# Substitutions in a minibinder against an ArsR-type helix-turn-helix domain

A tryptophan stands out among the leucines, alanines and phenylalanines of the largely helical site examined here. It belongs to the target, an HTH arsR-type domain-containing protein from Anaerolineae.

Target sequence: MPGDLFGRTKDLTKCFKALSDIARLRIVAELAANAELNVSELVDALKVSQPLISWHLRRLEKVGLVEVRREGRQAYCSLNWGRLRRYLQDFTEVLGEAG

Starting 82-residue minibinder: SSRSRSRRKLAMLRTVLSLYVTLMEAQARRRARHGVPPAEISDEEEDRILAPAERLAPDEDDPEVKRALALAKRLARIRRSQ

Predicted starting complex, target first:
């Protein structure tokens, strides 16, 4: 399945970049601990400005690690655990298969 | 070059293990606050994540990777014993 391996490697690179940032890893931790948080709650937890939190969330959303559910004026963020599991497995499999 | 490729492998391994430990510690906090929720990562999925890391970590000789792997394995053991 050559196309699958190429596509998986490209996706892994995007995910690696998205997770290679302290603020984004802290966002992931908060969403893992609390299931779902709105943007204001993430601002409070990380002590980082709302524009910067929104910027980090967009990067996480683009790679599919965070899902956003809009309800009225609120944006509620949660982890895509299925996608996270797949990235974790793919990372270690690619590293193990190369070795 | 092999040195550059080895550094990229170490960086990726550190990221994977850091993410895994982060998730497990966060889930432990959730369990402490809300009781025992269903596991988000099954024992089989966990083994598929940790087994390749165990094969790579001794060869990479990186203290952060070794420490992260040891912590990940300890967290898995604690979770499975509950």
């Amino acid at each position: 399945m050559p196309g699958d391996l190429f596509g998986r490697t490209k996706d892994l690179t995007k995910c690696f970049k998205a997770l290679s940032d302290i603020a984004r890893l802290r966002i992931v931790a908060e969403l893992a601990a609390n299931a779902e948080l709105n943007v204001s709650e993430l601002v409070d937890a990380l002590k980082v400005s709302q524009p910067l939190i929104s910027w980090h969330l967009r990067r996480l959303e683009k790679v599919g690690l965070v899902e956003v559910r809009r309800e009225g004026r609120q944006a509620y963020c949660s982890l895509n655990w299925g996608r996270l599991r797949r990235y974790l497995q793919d990372f270690t499999e690619v590293l193990g298969e190369a070795g | 070059s092999s040195r550059s490729r080895s550094r990229r492998k170490l960086a990726m391994l550190r990221t994977v293990l850091s993410l895994y430990v982060t998730l497990m510690e966060a889930q432990a906090r959730r369990r402490a606050r809300h009781g025992v929720p269903p596991a988000e990562i099954s024992d089989e999925e966990e083994d598929r994540i940790l087994a390749p890391a165990e094969r790579l970590a001794p060869d990479e000789d990186d203290p952060e990777v070794k420490r992260a792997l040891a912590l990940a394995k300890r967290l898995a053991r604690i979770r499975r014993s509950q």

All structures and effects were computed, and none was confirmed by experiment. Each design was made from, and compared with, the best design so far, called the parent. Substitutions always refer to the binder.

## T15V, L23Q and L56M

In the binder's first helix, Thr15 touched target Phe16, and Leu23 lay against target Trp81 and Leu84. Leu56, in the second helix, met target Leu95. Evaluated together, the substitutions badly hurt predicted binding. No reliable pose emerged. Polar glutamine may have suited the hydrophobic patch poorly, though its effect was not isolated.

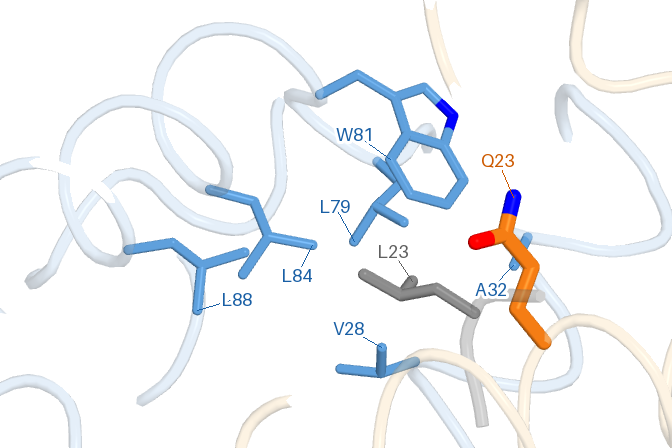
L23Q near target Trp81, Leu84 and Leu88, with the old side chain gray, the new one orange and target residues blue. The close-ups each come from a single predicted structure, whose polar contacts are dashed; only those that persist from model to model count as bonds in the text.

## A11R, Q27A and P52L

Binder Ala11 touched target Phe16, Gln27 met target Trp81 and hydrogen-bonded to the Ala32 backbone, and Pro52 rested on target Thr92. The variant looked like neither a better nor a worse binder in the prediction. Arg11 only grazed Phe16 and Ala27 had no lasting contact, while Leu52 added target Leu95. Gains and losses may have cancelled, and the parent was kept.

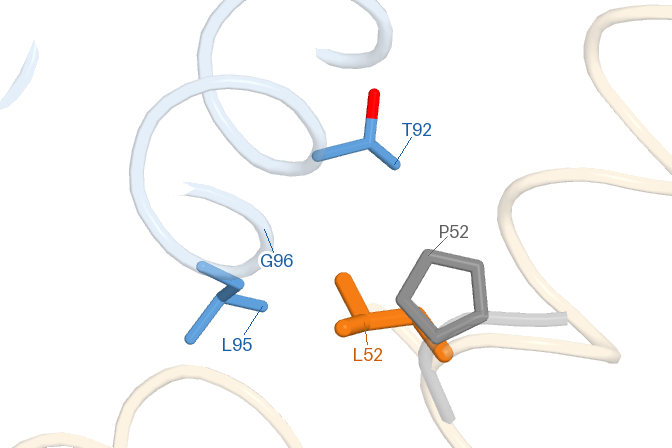
P52L beside target Thr92 and Leu95.

## A39P

Ala39, in the binder's loop, had no persistent target contact. With proline there, the design was predicted to bind much like the parent, which stayed. Pro39 likewise made no lasting contact, so the loop apparently tolerated the stiffer residue.

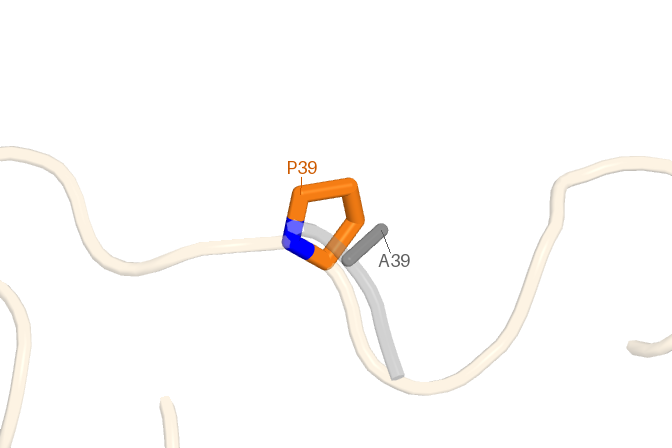
A39P, with no target residue close enough to draw.

## L19E

Binder Leu19, in the first helix, nestled against target Leu19, Leu84 and Leu88. With glutamate, the computed strength of binding shrank sharply. No dependable pose remained, probably because a carboxylate among leucines gives up its water and finds no polar partner.

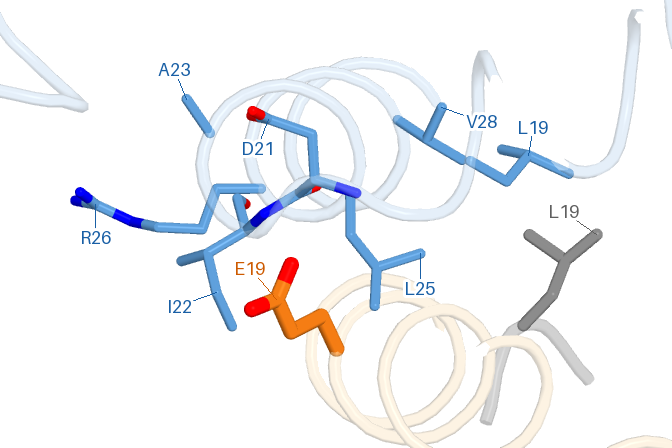
L19E overlaid on the earlier pose, near target Leu19, Ile22 and Leu25.

## L23F, A26L and R29I

Along the binder's first helix, Leu23 touched target Trp81 and Leu84, Ala26 met target Ala29, Ala32 and Ala33, and Arg29 brushed target Ala29, Glu30 and Ala33. Per the model, the substitutions probably boosted affinity, and this design became the parent.

The pose shifted. Phe23 lay on target Leu84 and Leu88, Leu26 spanned Val28, Ala29, Ala32 and Trp81, and Ile29 covered Ala32 and Ala33. Alanine-rich surfaces leave room for bulky nonpolar partners, so fuller packing plausibly explained the joint gain.

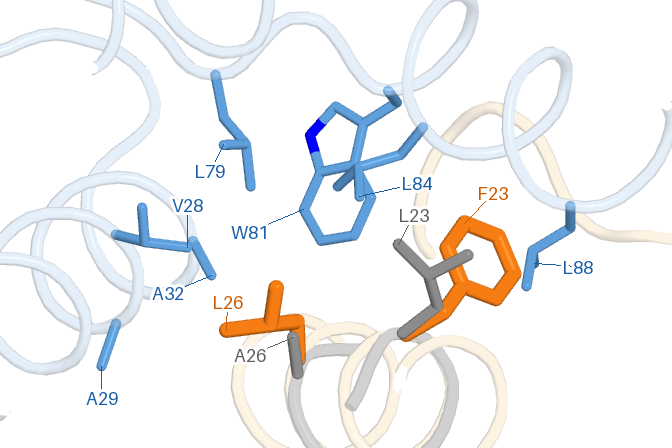
A26L and L23F among target Val28, Ala32, Trp81, Leu84 and Leu88.

## L26A

This substitution restored alanine where binder Leu26 bridged target Val28, Ala29, Ala32 and Trp81. In the screen, it was predicted to weaken binding greatly. The complex had no credible pose. Alanine had served in the starting design, so the remodelled interface seemed to depend on leucine's reach.

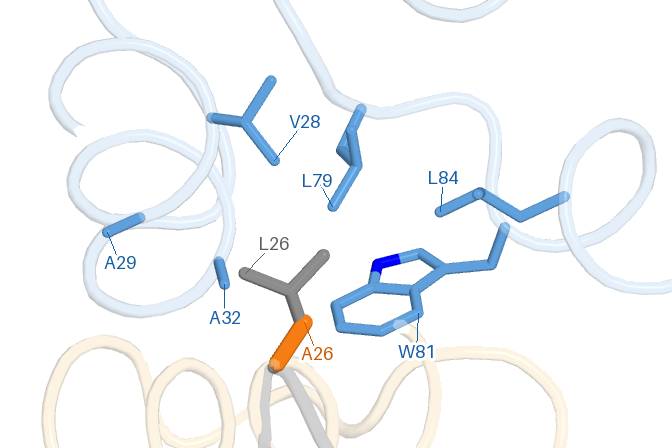
L26A overlaid on the earlier pose, facing target Val28, Ala29, Ala32 and Trp81.

## I29R, E40G and P52I

Binder Ile29 covered target Ala32 and Ala33, Glu40 in the loop skimmed target Arg85, and Pro52 touched target Leu95. On evaluation, the combination severely hurt modelled binding. No trustworthy pose was found. Losing the nonpolar cover over the alanines was one possible cause.

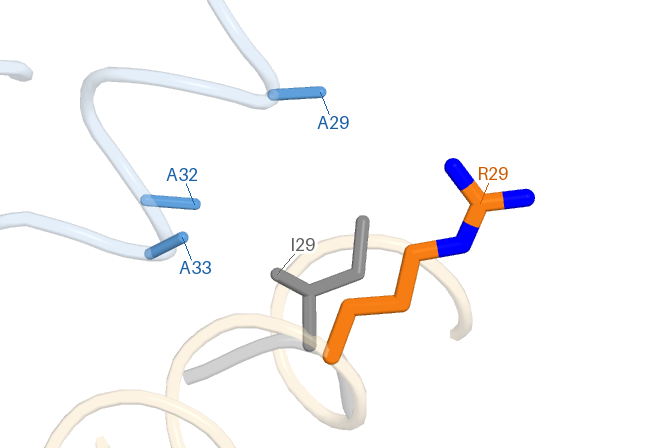
I29R overlaid on the earlier pose, by target Ala29, Ala32 and Ala33.

## F23L

Binder Phe23, resting on target Leu84 and Leu88, was returned to leucine. The variant looked like a far worse predicted binder than the parent. It lacked a convincing pose, suggesting that the shifted interface needed the ring's broad surface as well as its hydrophobicity.

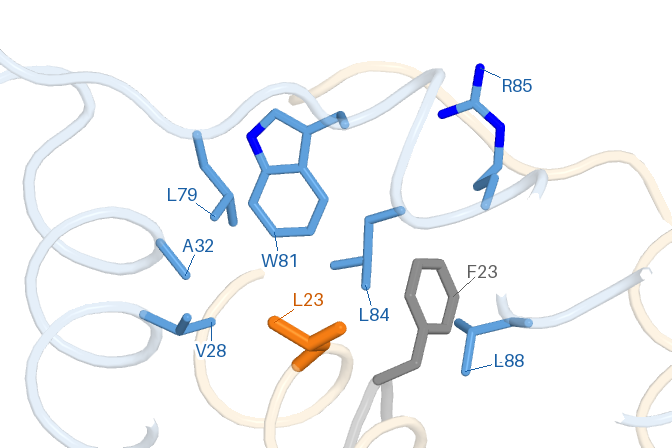
F23L near target Trp81, Leu84 and Leu88.

## K9E, L19M and P38R

Binder Lys9 grazed the target's C-terminal end around Leu95, Leu19 now touched target Phe91, and Pro38 in the loop lay on target Trp81. The design was expected to bind much more loosely. With no reliable pose, the effects of reversed charge, flexible methionine and lost proline could not be separated.

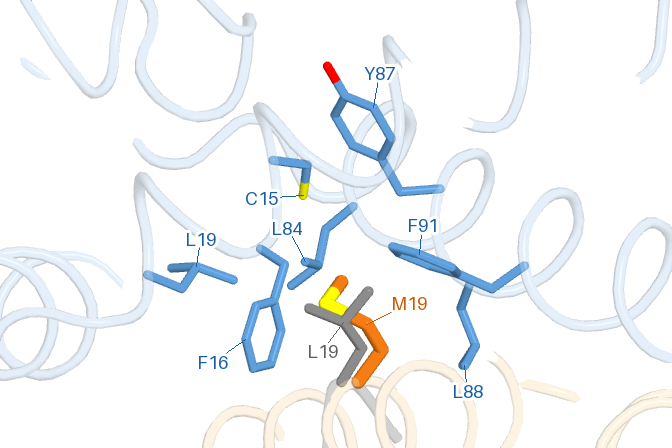
L19M among target Cys15, Tyr87, Leu88 and Phe91.

## L19Y, L26T and P52V

Binder Leu19 met target Phe91, Leu26 filled the patch between target Val28 and Trp81, and Pro52 touched target Leu95. Predicted binding strength fell steeply for this variant. No pose was secure. Threonine, like alanine, may have been too short at position 26, although tyrosine or valine could also have contributed.

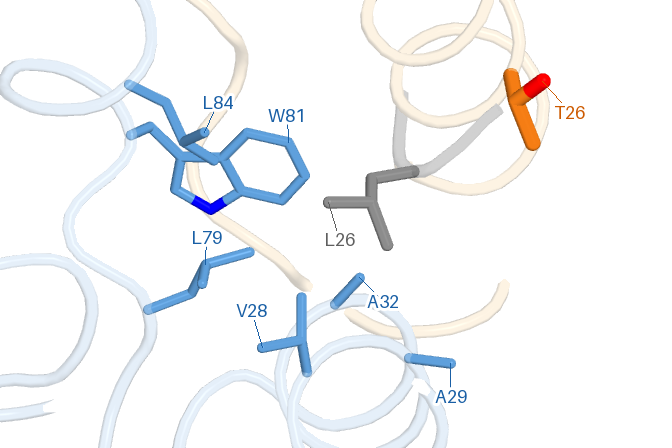
L26T overlaid on the earlier pose, near target Val28, Ala32 and Trp81.

## E40G

Binder Glu40 made only glancing contact with target Arg85. According to the model, glycine probably did not alter affinity, and the parent was retained. Gly40 hydrogen-bonded to Arg85 through its backbone, so the acidic side chain appeared dispensable.

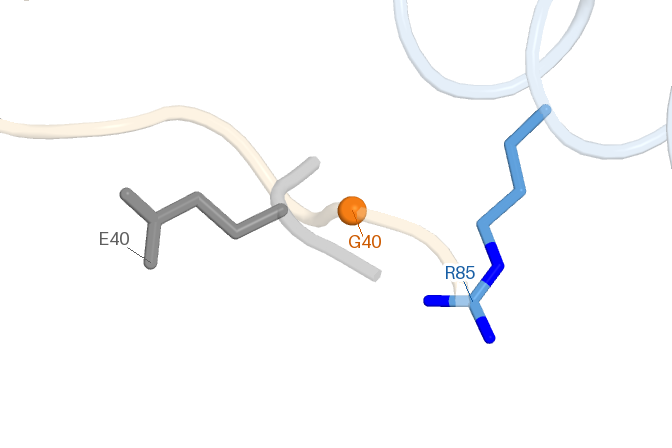
E40G beside target Arg85.

## K9R, I29D and E45R

Binder Lys9 lay loosely near target Leu95, and Ile29 covered target Ala32 and Ala33. Glu45, in the second helix, formed a salt bridge with target Arg85 and a hydrogen bond with Gln89. The substitutions were predicted to weaken binding drastically. No believable pose survived. Aspartate against alanines and arginine facing Arg85 were both plausible liabilities.

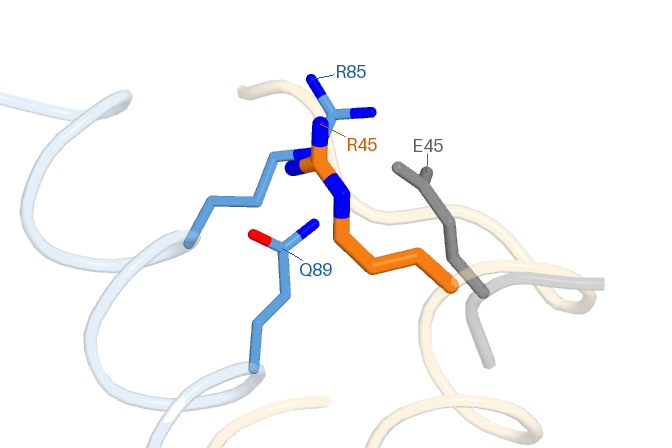
E45R overlaid on the earlier pose, near target Arg85 and Gln89.

## V16A, E40G and E45L

Binder Val16 touched target Phe91 and Leu95, Glu40 skimmed target Arg85, and Glu45 held its polar links to target Arg85 and Gln89. Evaluated as a set, the substitutions helped predicted binding, and the design became the parent.

Ala16 kept Phe91, Gly40 made its backbone bond to Arg85, and Leu45 settled against target Leu88 and Gln89. Binder Arg48 gained a hydrogen bond to target Thr92. Since E40G alone had changed little, the gain probably involved position 16, position 45 or both. Nonpolar packing may have compensated for the lost salt bridge.

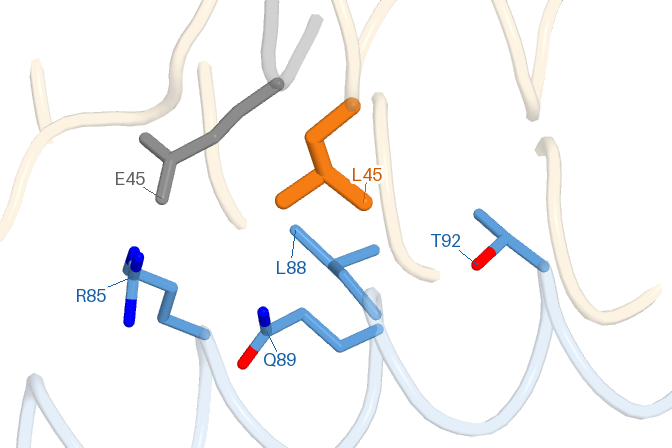
E45L among target Arg85, Leu88, Gln89 and Thr92.

## L13E, F23Y and L26M

Binder Leu13 touched target Leu95, Phe23 lay on target Leu84, Arg85 and Leu88, and Leu26 occupied the patch beside target Trp81. In the prediction, this variant looked like a much poorer binder. It had no dependable pose. A new charge, an added hydroxyl or a more flexible chain could each have disturbed nonpolar packing.

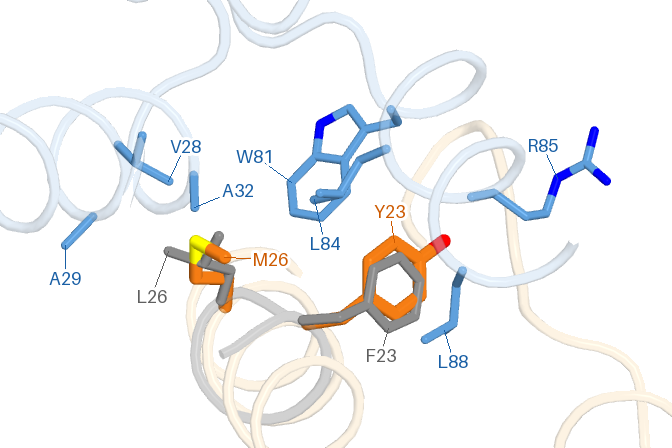
L26M and F23Y near target Val28, Trp81, Leu84 and Leu88.

## M12R, A16I and F23M

Binder Met12 touched target Thr9 and Phe91, Ala16 also met Phe91, and Phe23 lay on target Leu84, Arg85 and Leu88. The design was predicted to bind far more loosely.

A pose nevertheless persisted. Arg12 met target Phe91 and Val94, Ile16 met Phe91 and Thr92, and Met23 kept the ring's partners, while binder Ala39 lost target Trp81. These contacts hardly explained so large a drop, though charge near Phe91, crowding or the missing ring might have mattered.

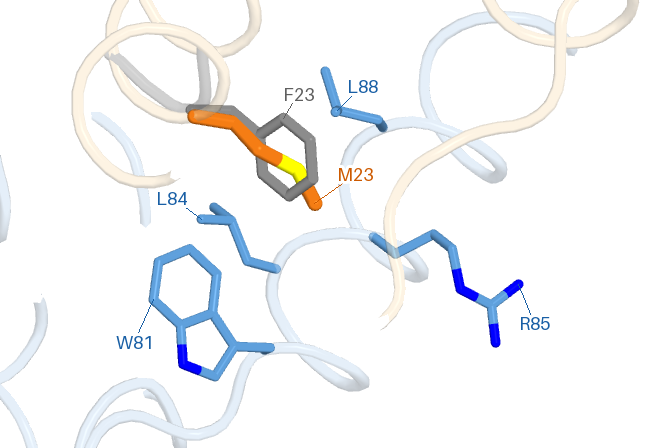
F23M against target Leu84, Arg85 and Leu88.

## L13V

Binder Leu13, early in the first helix, rested on target Leu95. With valine, the computed strength of binding grew, and this design became the parent. Val13 kept the contact, and binder Pro52 regained its own with Leu95. The shorter side chain may have let both helices close around that leucine.

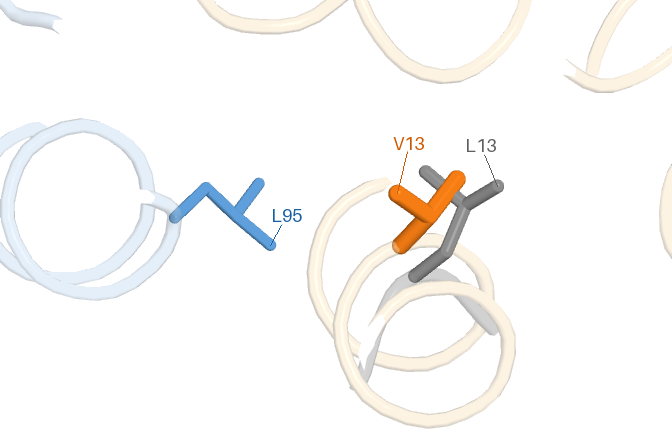
L13V beside target Leu95.

## M24D

Binder Met24, in the first helix, had no lasting contact with the target. Per the model, aspartate probably lowered affinity a great deal. No reliable pose remained, which target contacts did not explain. Aspartate is a poor helix former and may have unsettled the binder's own fold.

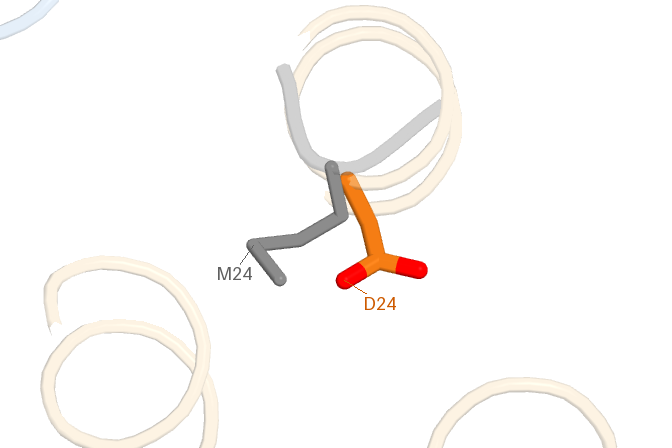
M24D, with no target residue within drawing range.

## A39P in the later parent

By this stage, binder Ala39 touched target Trp81. Proline was predicted to leave binding essentially unchanged, and the parent was kept. Pro39 merely brushed target Arg85, while binder Ser18 picked up target Phe16, suggesting that the alanine's contact was minor or readily offset.

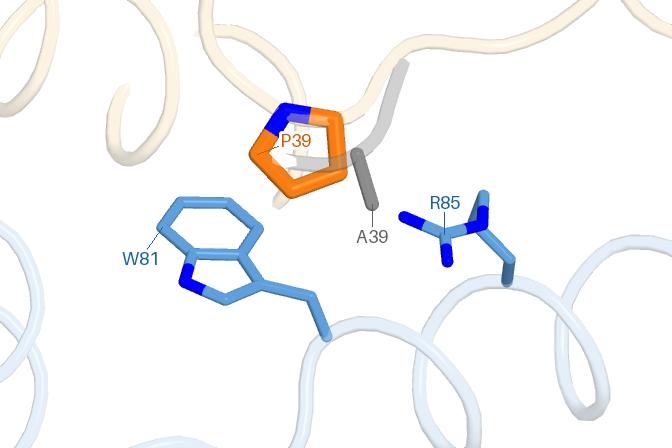
A39P near target Trp81 and Arg85.

## The resulting design

The best design carried L13V, V16A, L23F, A26L, R29I, E40G and E45L. Its modelled interface was confident, and it was predicted to bind far better than the starting design.

Final sequence: SSRSRSRRKLAMVRTALSLYVTFMELQAIRRARHGVPPAGISDELEDRILAPAERLAPDEDDPEVKRALALAKRLARIRRSQ

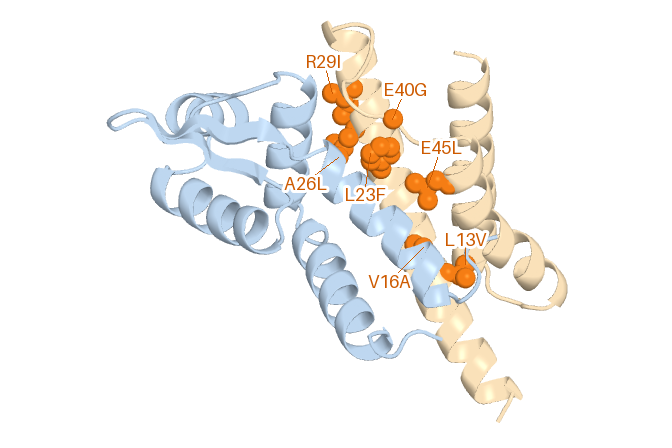
The final complex, with the target pale blue, the binder pale orange and side chains that differ from the start shown as orange spheres.

## What the target wants from a binder

The predictions favored a continuous nonpolar face on the binder's first helix. Single substitutions gave the clearest support to Leu19, which finally lay among target Cys15, Leu84, Tyr87, Leu88 and Phe91; to Phe23 on target Leu84 and Leu88; and to Leu26 between target Val28, Ala32 and Trp81. Binder Ile29 extended this face over the target's alanines, although it was never varied alone.

Near target Phe91 and Leu95, the predictions leaned toward compact side chains: valine at binder position 13 and, less certainly, alanine at 16. Leucine at 45 could replace a salt bridge as part of a favored combination. The loop tolerated proline at 39 and glycine at 40, whose backbone bonded to target Arg85.

The predictions argued against negative charge at binder position 19, smaller side chains at 23 or 26, and aspartate at 24, even though that position lay outside the interface. Charge at 29 and arginine at 45 were also suspect, but only on the evidence of combined substitutions.